Client: What chemical problem does this site pose for an antibody?

Consultant: It mixes greasy side chains with acidic ones, largely on helices, beside a loop with accessible backbone. A binder has to cover the nonpolar surface without stranding polar groups away from water. Every structure and outcome I describe is a model's prediction, plausible but never measured.

Client: The target is a putative Se/S carrier protein-like domain-containing protein from Bacteroidota: MEQFNTIVLFGQLADLMEAETICLEKGYRYQIEPVPTWLTAGCGMCLALQNVECPGLEVELRKHAMQYRIESRR

My starting antibody Fv is: VH: QVQLKQSGPGLVQPSQSLSITCTVSGFSLSKYVIHWVRQSPGKGLEWLGVIFLSGIAYYNTPFTSRLSINKDNSKSQVFFKMNSLQSNDTAIYYCARLVTLSSGSYDYWGQGTLVTVSA VL: DILLTQSPVILSVSPGERVSFSCRASQSIGNNLHWYQQRTNGSPRLLIKYASNLESGIPSRFSGSGSGTDFTLSINSVESEDIADYYCQQRMNDPPTFGAGTKLELK

Backbone model:
């Protein structure tokens, strides 16, 4: 029932899996979802989380030199 | 020590289902991702899918309609099920662990499960 | 899908010779190219990760090089236990894909 309005897109499945690990370690609530039909990415799955946690996740993603895109759920 | 042990070989009739259990030891499924790969004479090594730490599965596109991967972290088991097998699904099926994809990762593989789909 | 083309299909060599395996990607994959060894009746065994990083426990006679689209696995002095099939793999984009393999055999 929770709305996870931040969508994080990755080019690689490997990076999505690393991002999932970060969310678990940091205690961020998240879901793994198919990439929305109106978006495209190199990986067919994406990470959804709450807006308030996105800045913290981005710090961790940049530490690992990961490429990602942030989108809002429509 | 890290081990992945797969259920034994199988003979499957056409259009029936395949089930393989991968039992892991030496690590926790709450921390490590398991993926599935098969090897056949016709297509070689072929990635089938992965189960994320969250328990959500992601499948290679050709298998999306007939493949189901689940796990039980408390039992250290990953369950692979594929429906509607045909003769070209004859292959050795592997479960494998990826530790981390950014640094120092290990790949550990199960012993493989030979699956023969009768003609 | 990213296609990995391995060549040659079969390498026939004598013990002690240097041998090289080629893997070519259909588009740039940076250094996201990994090499596996598979002996008869065995499971794949990781040799090289990220193009050039030797996996722990793998003999130093194995080495990897390349980036972008062209990659090479080398054995600087082949030993009899190196008789196997060798596969390259990319995990840059999904799905992860493998080359068709190169068989190493002794003359």

Numbering is sequential along each chain. Binder residues carry VH or VL, and all others are the target's. We'll call the best design so far the template. Does VH serine 54 to aspartate undermine what it already does well?

Consultant: Yes, severely, in the prediction. VH Ser54, in CDR-H2, hydrogen-bonds to Glu20 through both backbone and side chain, and rests against Tyr30. The variant has no reliable docked structure, but putting a carboxylate beside Glu20 probably trades a hydrogen bond for repulsion.

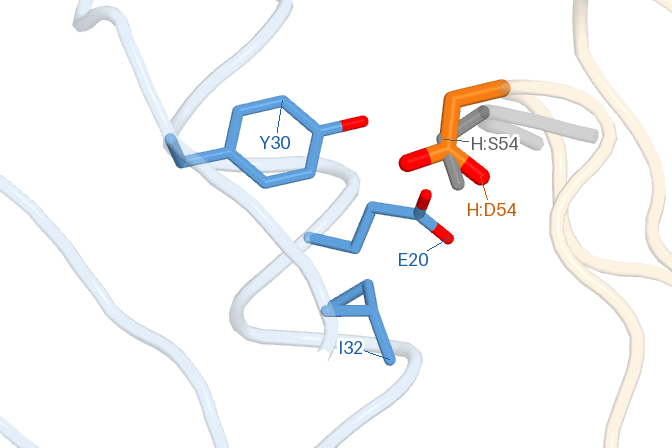
VH serine 54 to aspartate, overlaid on the template's pose near Glu20, Tyr30 and Ile32, with the old side chain gray, the new orange and target residues blue. The close-ups each come from a single predicted structure, whose polar contacts are dashed; the text follows the consensus of the predictions, so the two can differ.

Client: VH valine 33 to glycine: good idea or bad idea?

Consultant: Good idea; predicted affinity rises, and this becomes the template. VH Val33, in CDR-H1, lies against Met17. Glycine hardly reaches it, but VH Val50 now makes contact. Removing the branched side chain may let the methionine settle further into the binder.

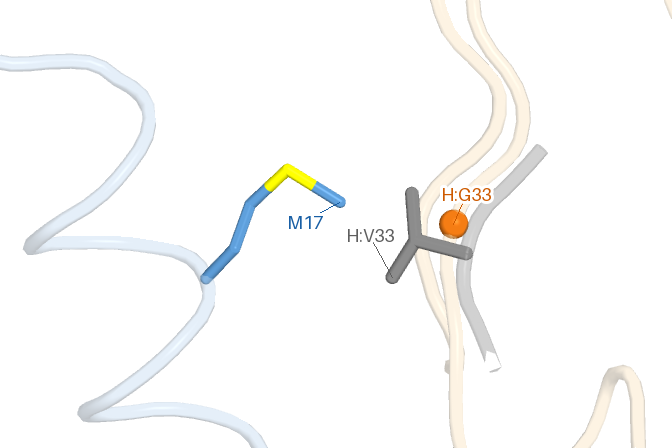
VH valine 33 to glycine, beside Met17.

Client: Would you keep or drop a variant with VH leucine 53 to tyrosine, VH threonine 100 to asparagine and VL asparagine 32 to histidine?

Consultant: Drop it; modelled binding suffers badly. In the template, VH Leu53 contacts Glu20, Thr21 and Leu24, VH Thr100 hydrogen-bonds to Glu18, and VL Asn32 to Gln12. Larger side chains could disturb any of these, but no dependable pose emerges and the blame can't be assigned.

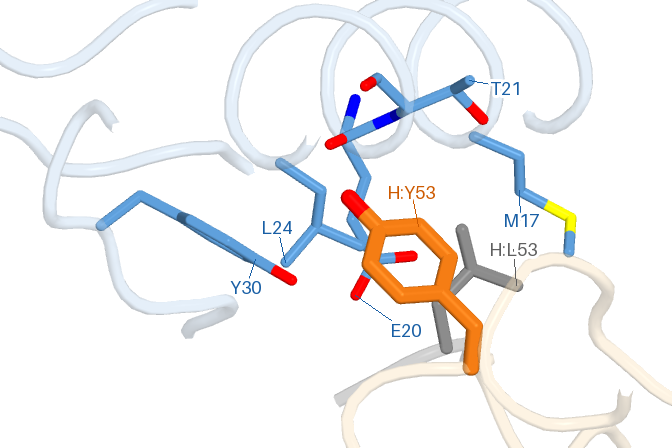
VH leucine 53 to tyrosine, overlaid on the template's pose near Glu20, Thr21 and Leu24.

Client: Would VH phenylalanine 52 to tryptophan, VH leucine 101 to lysine and VL aspartate 94 to tyrosine raise or lower binding?

Consultant: Lower it sharply, by prediction. VH Phe52 nestles among Leu13, Leu16, Met17, Glu20, Ile32 and Met45. VH Leu101 touches Glu18 and His64, while VL Asp94 hydrogen-bonds to the backbone of Gly42 and Gly44. Bulkier rings might crowd either snug spot, though the variant can't be placed well enough to tell.

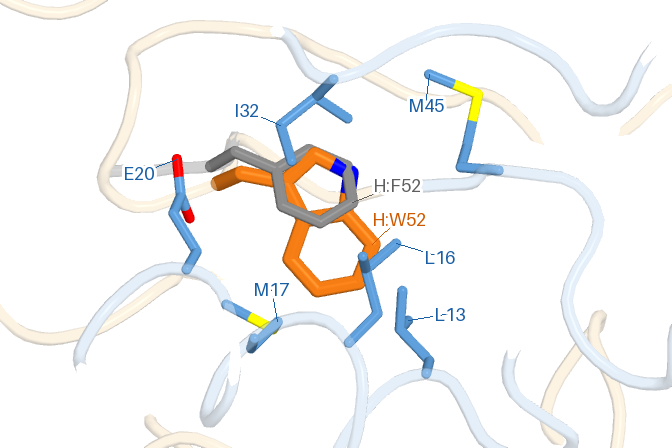
VH phenylalanine 52 to tryptophan, overlaid on the template's pose among Leu13, Leu16, Met17, Glu20, Ile32 and Met45.

Client: Following VH isoleucine 56 to threonine, VH threonine 100 to valine and VH leucine 101 to arginine, how does the binder compare?

Consultant: It is predicted to bind better, so all three enter the template. In CDR-H3, VH Arg101 keeps leucine's contacts and adds salt bridges to Glu18 and Glu25. VH Val100 still covers Met17 and Glu18, without threonine's hydrogen bond. VH Thr56 sits against Ile32, which isoleucine only brushed, and VH His35 gains Met17.

VH Leu53 loses Thr21, however, and the side-chain hydrogen bonds from VH Ser54 and VL Asn32 disappear. The charge pairing plausibly outweighs these losses, but no substitution is isolated here.

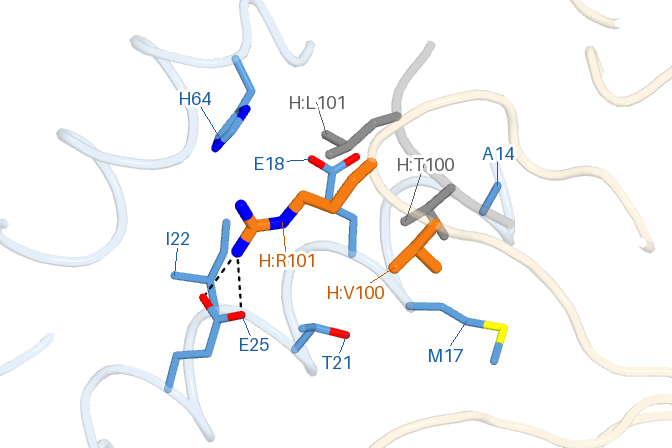
VH threonine 100 to valine and VH leucine 101 to arginine, near Met17, Glu18, Glu25 and His64.

Client: Does VL aspartate 94 to glycine undermine that template?

Consultant: Yes, computed binding falls. VL Asp94, in CDR-L3, here hydrogen-bonds to Leu13's backbone and contacts Cys43, whereas glycine only grazes them. VH Phe52 also loses Met45, and VH Tyr58 shifts its hydrogen bond from Gly44 to Cys43. The aspartate may help hold this edge in register.

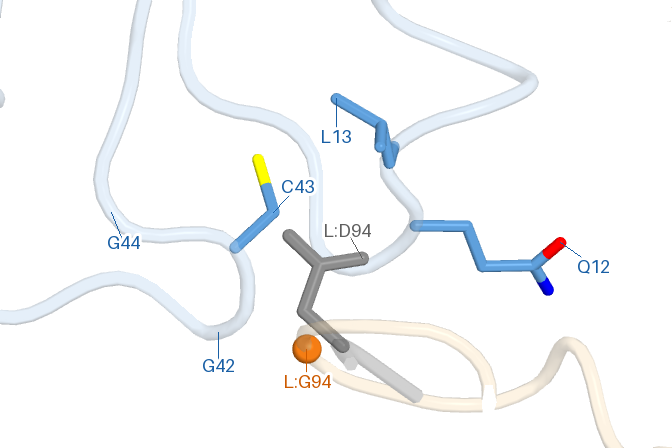
VL aspartate 94 to glycine, near Leu13, Gly42, Cys43 and Gly44.

Client: VH phenylalanine 52 to threonine, VH serine 54 to phenylalanine and VH tyrosine 58 to arginine: good idea or bad?

Consultant: Bad idea; predicted binding drops steeply, leaving no trustworthy pose. The template's two rings cover Leu13 and Met45, and its small serine fits beside Glu20. Making both ring positions more polar while enlarging the serine probably spoils the fit of CDR-H2.

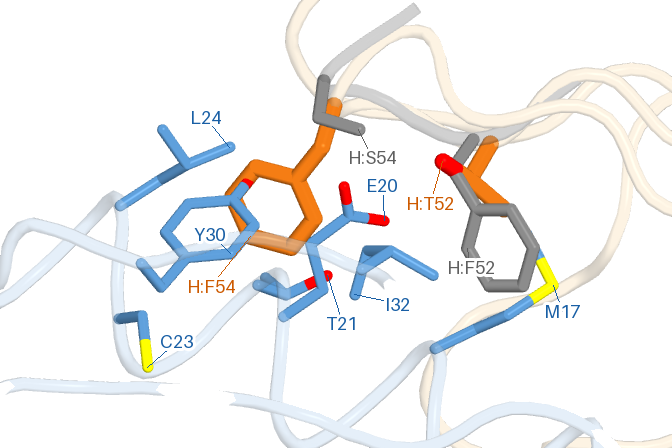
VH phenylalanine 52 to threonine and VH serine 54 to phenylalanine, overlaid on the template's pose near Met17, Glu20, Tyr30 and Ile32.

Client: Keep or drop VH histidine 35 to valine with VH threonine 56 to asparagine?

Consultant: Drop it; binding is expected to suffer greatly. VH His35 touches Leu13 and Met17, while valine makes no lasting contact. VH Asn56 still meets Ile32. VH Leu53 gains Met17, but VH Val50 loses it, VH Phe52 loses Met45, and VH Tyr58 loses its Gly44 hydrogen bond. Either substitution could drive that rearrangement.

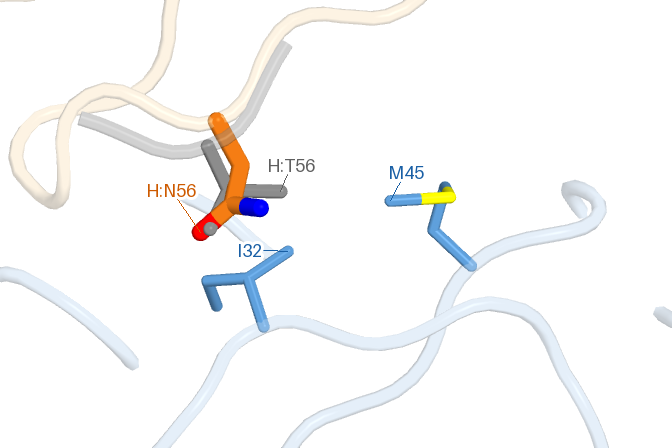
VH threonine 56 to asparagine, near Ile32 and Met45.

Client: Would VH tyrosine 58 to phenylalanine raise or lower binding?

Consultant: Lower it, and by a lot, the model says. The ring still meets Leu13 and Met45, but without the hydroxyl it cannot hydrogen-bond to Gly44's backbone. VH Val100 also loses Met17. That hydroxyl seems to help position this template.

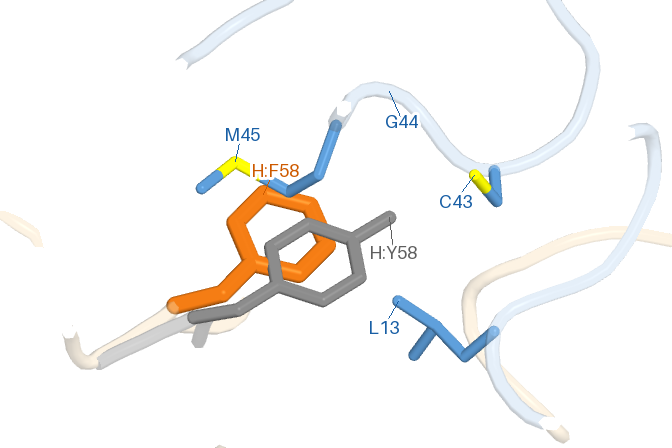
VH tyrosine 58 to phenylalanine, near Leu13, Cys43, Gly44 and Met45.

Client: Following VH glycine 104 to lysine and VL arginine 91 to glutamine, how does binding compare?

Consultant: It is predicted to be better, and both join the template. VH Gly104 scarcely reaches Ala14, whereas lysine lies along it and forms salt bridges with Asp15 and Glu18. VL Gln91 gives up arginine's Asp15 salt bridge and Gln12 hydrogen bond, and VH Leu53 regains Thr21. The pair effectively moves a positive charge to where it reaches two acids, which may explain the gain.

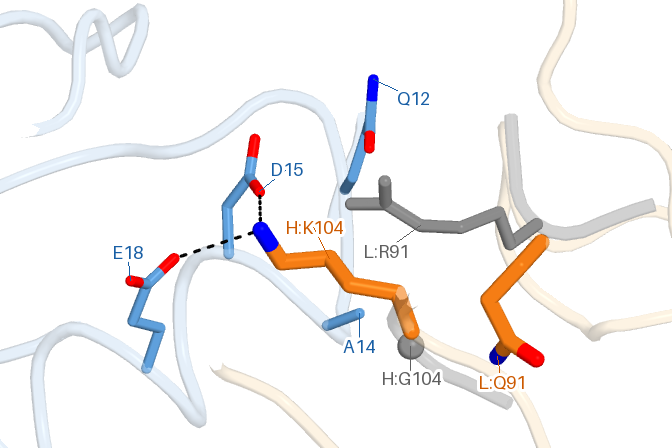
VH glycine 104 to lysine and VL arginine 91 to glutamine, near Gln12, Ala14, Asp15 and Glu18.

Client: Do VH phenylalanine 52 to isoleucine, VH leucine 53 to tryptophan and VH serine 54 to threonine undermine the template?

Consultant: Yes, predicted binding is far weaker. The original trio fills the nonpolar patch and holds Glu20 with two backbone hydrogen bonds. The replacements offer plenty of greasy surface, so shape probably matters too, though there is no credible pose to inspect.

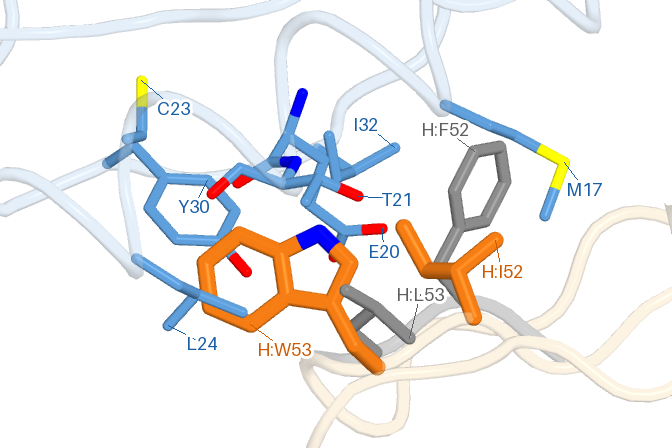
VH leucine 53 to tryptophan and VH phenylalanine 52 to isoleucine, overlaid on the template's pose near Met17, Glu20, Leu24 and Ile32.

Client: VH glycine 33 back to valine: good idea or bad?

Consultant: Bad idea; computed binding drops. Valine regains Met17, but VH Val50 loses it, VH Leu53 loses Thr21 and VH Leu98 loses Ala14. This supports the inference that empty space here lets neighbors pack better.

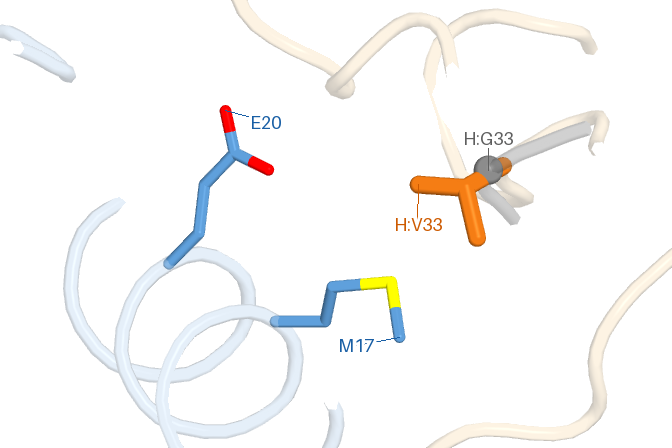
VH glycine 33 to valine, near Met17 and Glu20.

Client: Would you keep or drop VH serine 30 to aspartate?

Consultant: Either way; predicted binding hardly shifts, and the template retains serine. Both residues only skim Leu24, so this CDR-H1 position is probably too peripheral for the charge to matter.

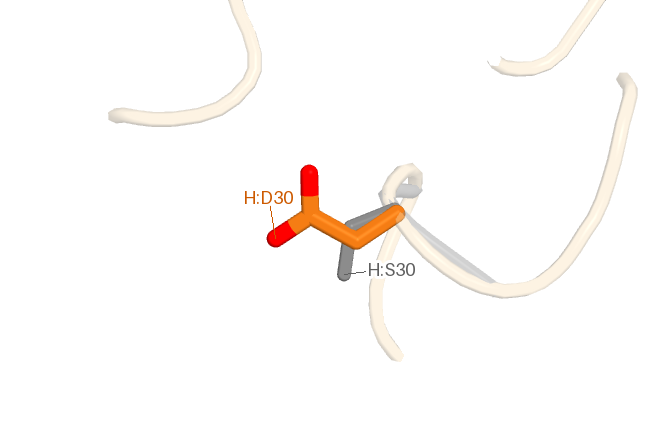
VH serine 30 to aspartate, with no target residue close enough to draw.

Client: Would VH threonine 56 to leucine raise or lower binding?

Consultant: Lower it, according to the prediction. Both side chains rest on Ile32, so the contacts don't explain the loss.

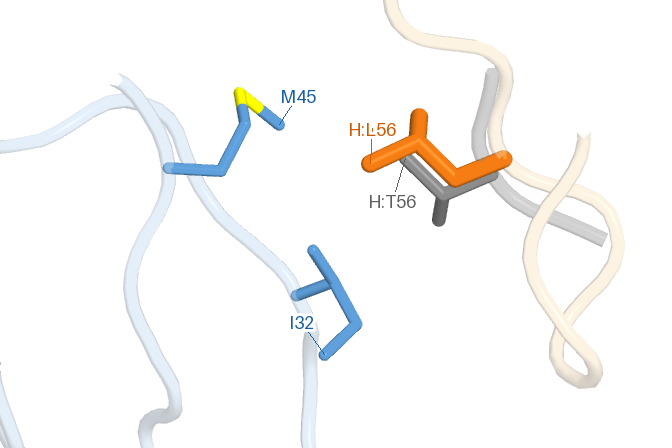
VH threonine 56 to leucine, near Ile32 and Met45.

Client: Following VH threonine 56 to arginine, VH tyrosine 58 to histidine and VH valine 100 to glycine, how does the binder compare?

Consultant: It is modelled to bind far worse. VH Arg56 adds Pro34, Met45 and a hydrogen bond to Ile32's backbone, and VL Pro96 picks up Leu13. But VH His58 loses Leu13, VH Gly100 lets go of Met17 and Glu18, and both salt bridges to Glu18 vanish. The new contacts apparently cannot repay those losses.

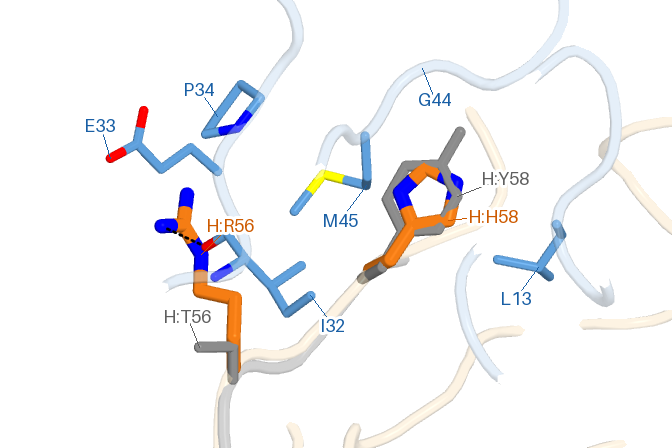
VH threonine 56 to arginine and VH tyrosine 58 to histidine, near Leu13, Ile32, Pro34 and Met45.

Client: Do VH arginine 101 to glycine and VL aspartate 94 to glycine undermine the template?

Consultant: Yes, expected binding weakens. VH Arg101's salt bridges to Glu18 and Glu25 and its hydrogen bond to His64 give way to a backbone hydrogen bond with Glu18. VL Gly94 trades aspartate's Cys43 and Gly44 contacts for a backbone bond with Gly42, and VH Tyr58 gains a bond to Cys43's backbone. The VL substitution was unfavorable alone, so arginine's share is uncertain.

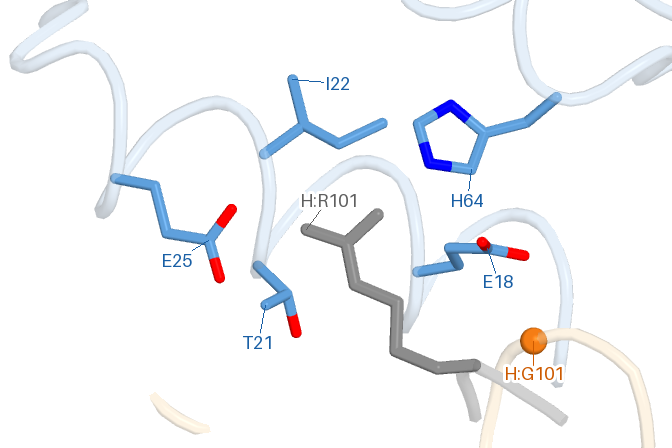
VH arginine 101 to glycine, near Glu18, Glu25 and His64.

Client: Which design comes out best?

Consultant: The current template, predicted to bind far better than the start, with a confidently modelled interface. It carries VH Gly33, VH Thr56, VH Val100, VH Arg101, VH Lys104 and VL Gln91: VH: QVQLKQSGPGLVQPSQSLSITCTVSGFSLSKYGIHWVRQSPGKGLEWLGVIFLSGTAYYNTPFTSRLSINKDNSKSQVFFKMNSLQSNDTAIYYCARLVVRSSKSYDYWGQGTLVTVSA VL: DILLTQSPVILSVSPGERVSFSCRASQSIGNNLHWYQQRTNGSPRLLIKYASNLESGIPSRFSGSGSGTDFTLSINSVESEDIADYYCQQQMNDPPTFGAGTKLELK

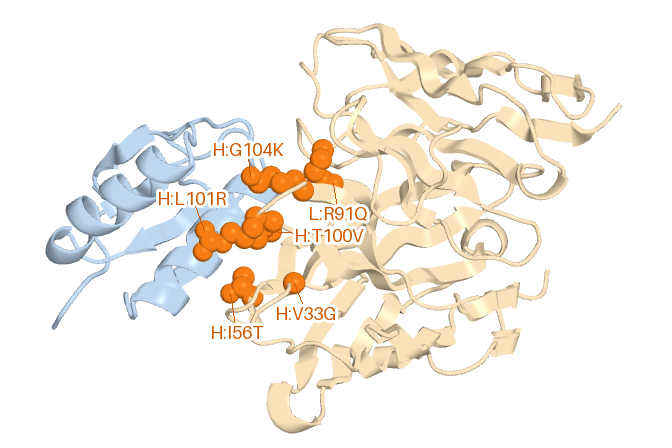
The final complex, with the target pale blue, the binder pale orange and side chains that differ from the start as orange spheres.

Client: So what does this target want from a binder?

Consultant: The predictions favor a fitted nonpolar center over Leu13 and Met17, built around VH Phe52, with VH His35, VH Trp47, VH Val50 and VH Val100 alongside and glycine leaving room at VH 33. VH Leu53 and VH Ser54 offer their backbone to Glu20. Long positive side chains at VH 101 and VH 104 appear to suit Asp15, Glu18 and Glu25, though each arrived with other substitutions.

They also favor aspartate at VL 94 against the target's backbone, threonine over leucine at VH 56, and tyrosine over phenylalanine at VH 58, although its Gly44 hydrogen bond is absent from the final model. They advise against an acid at VH 54, refilling VH 33 with valine, and reshaping several CDR-H2 side chains at once.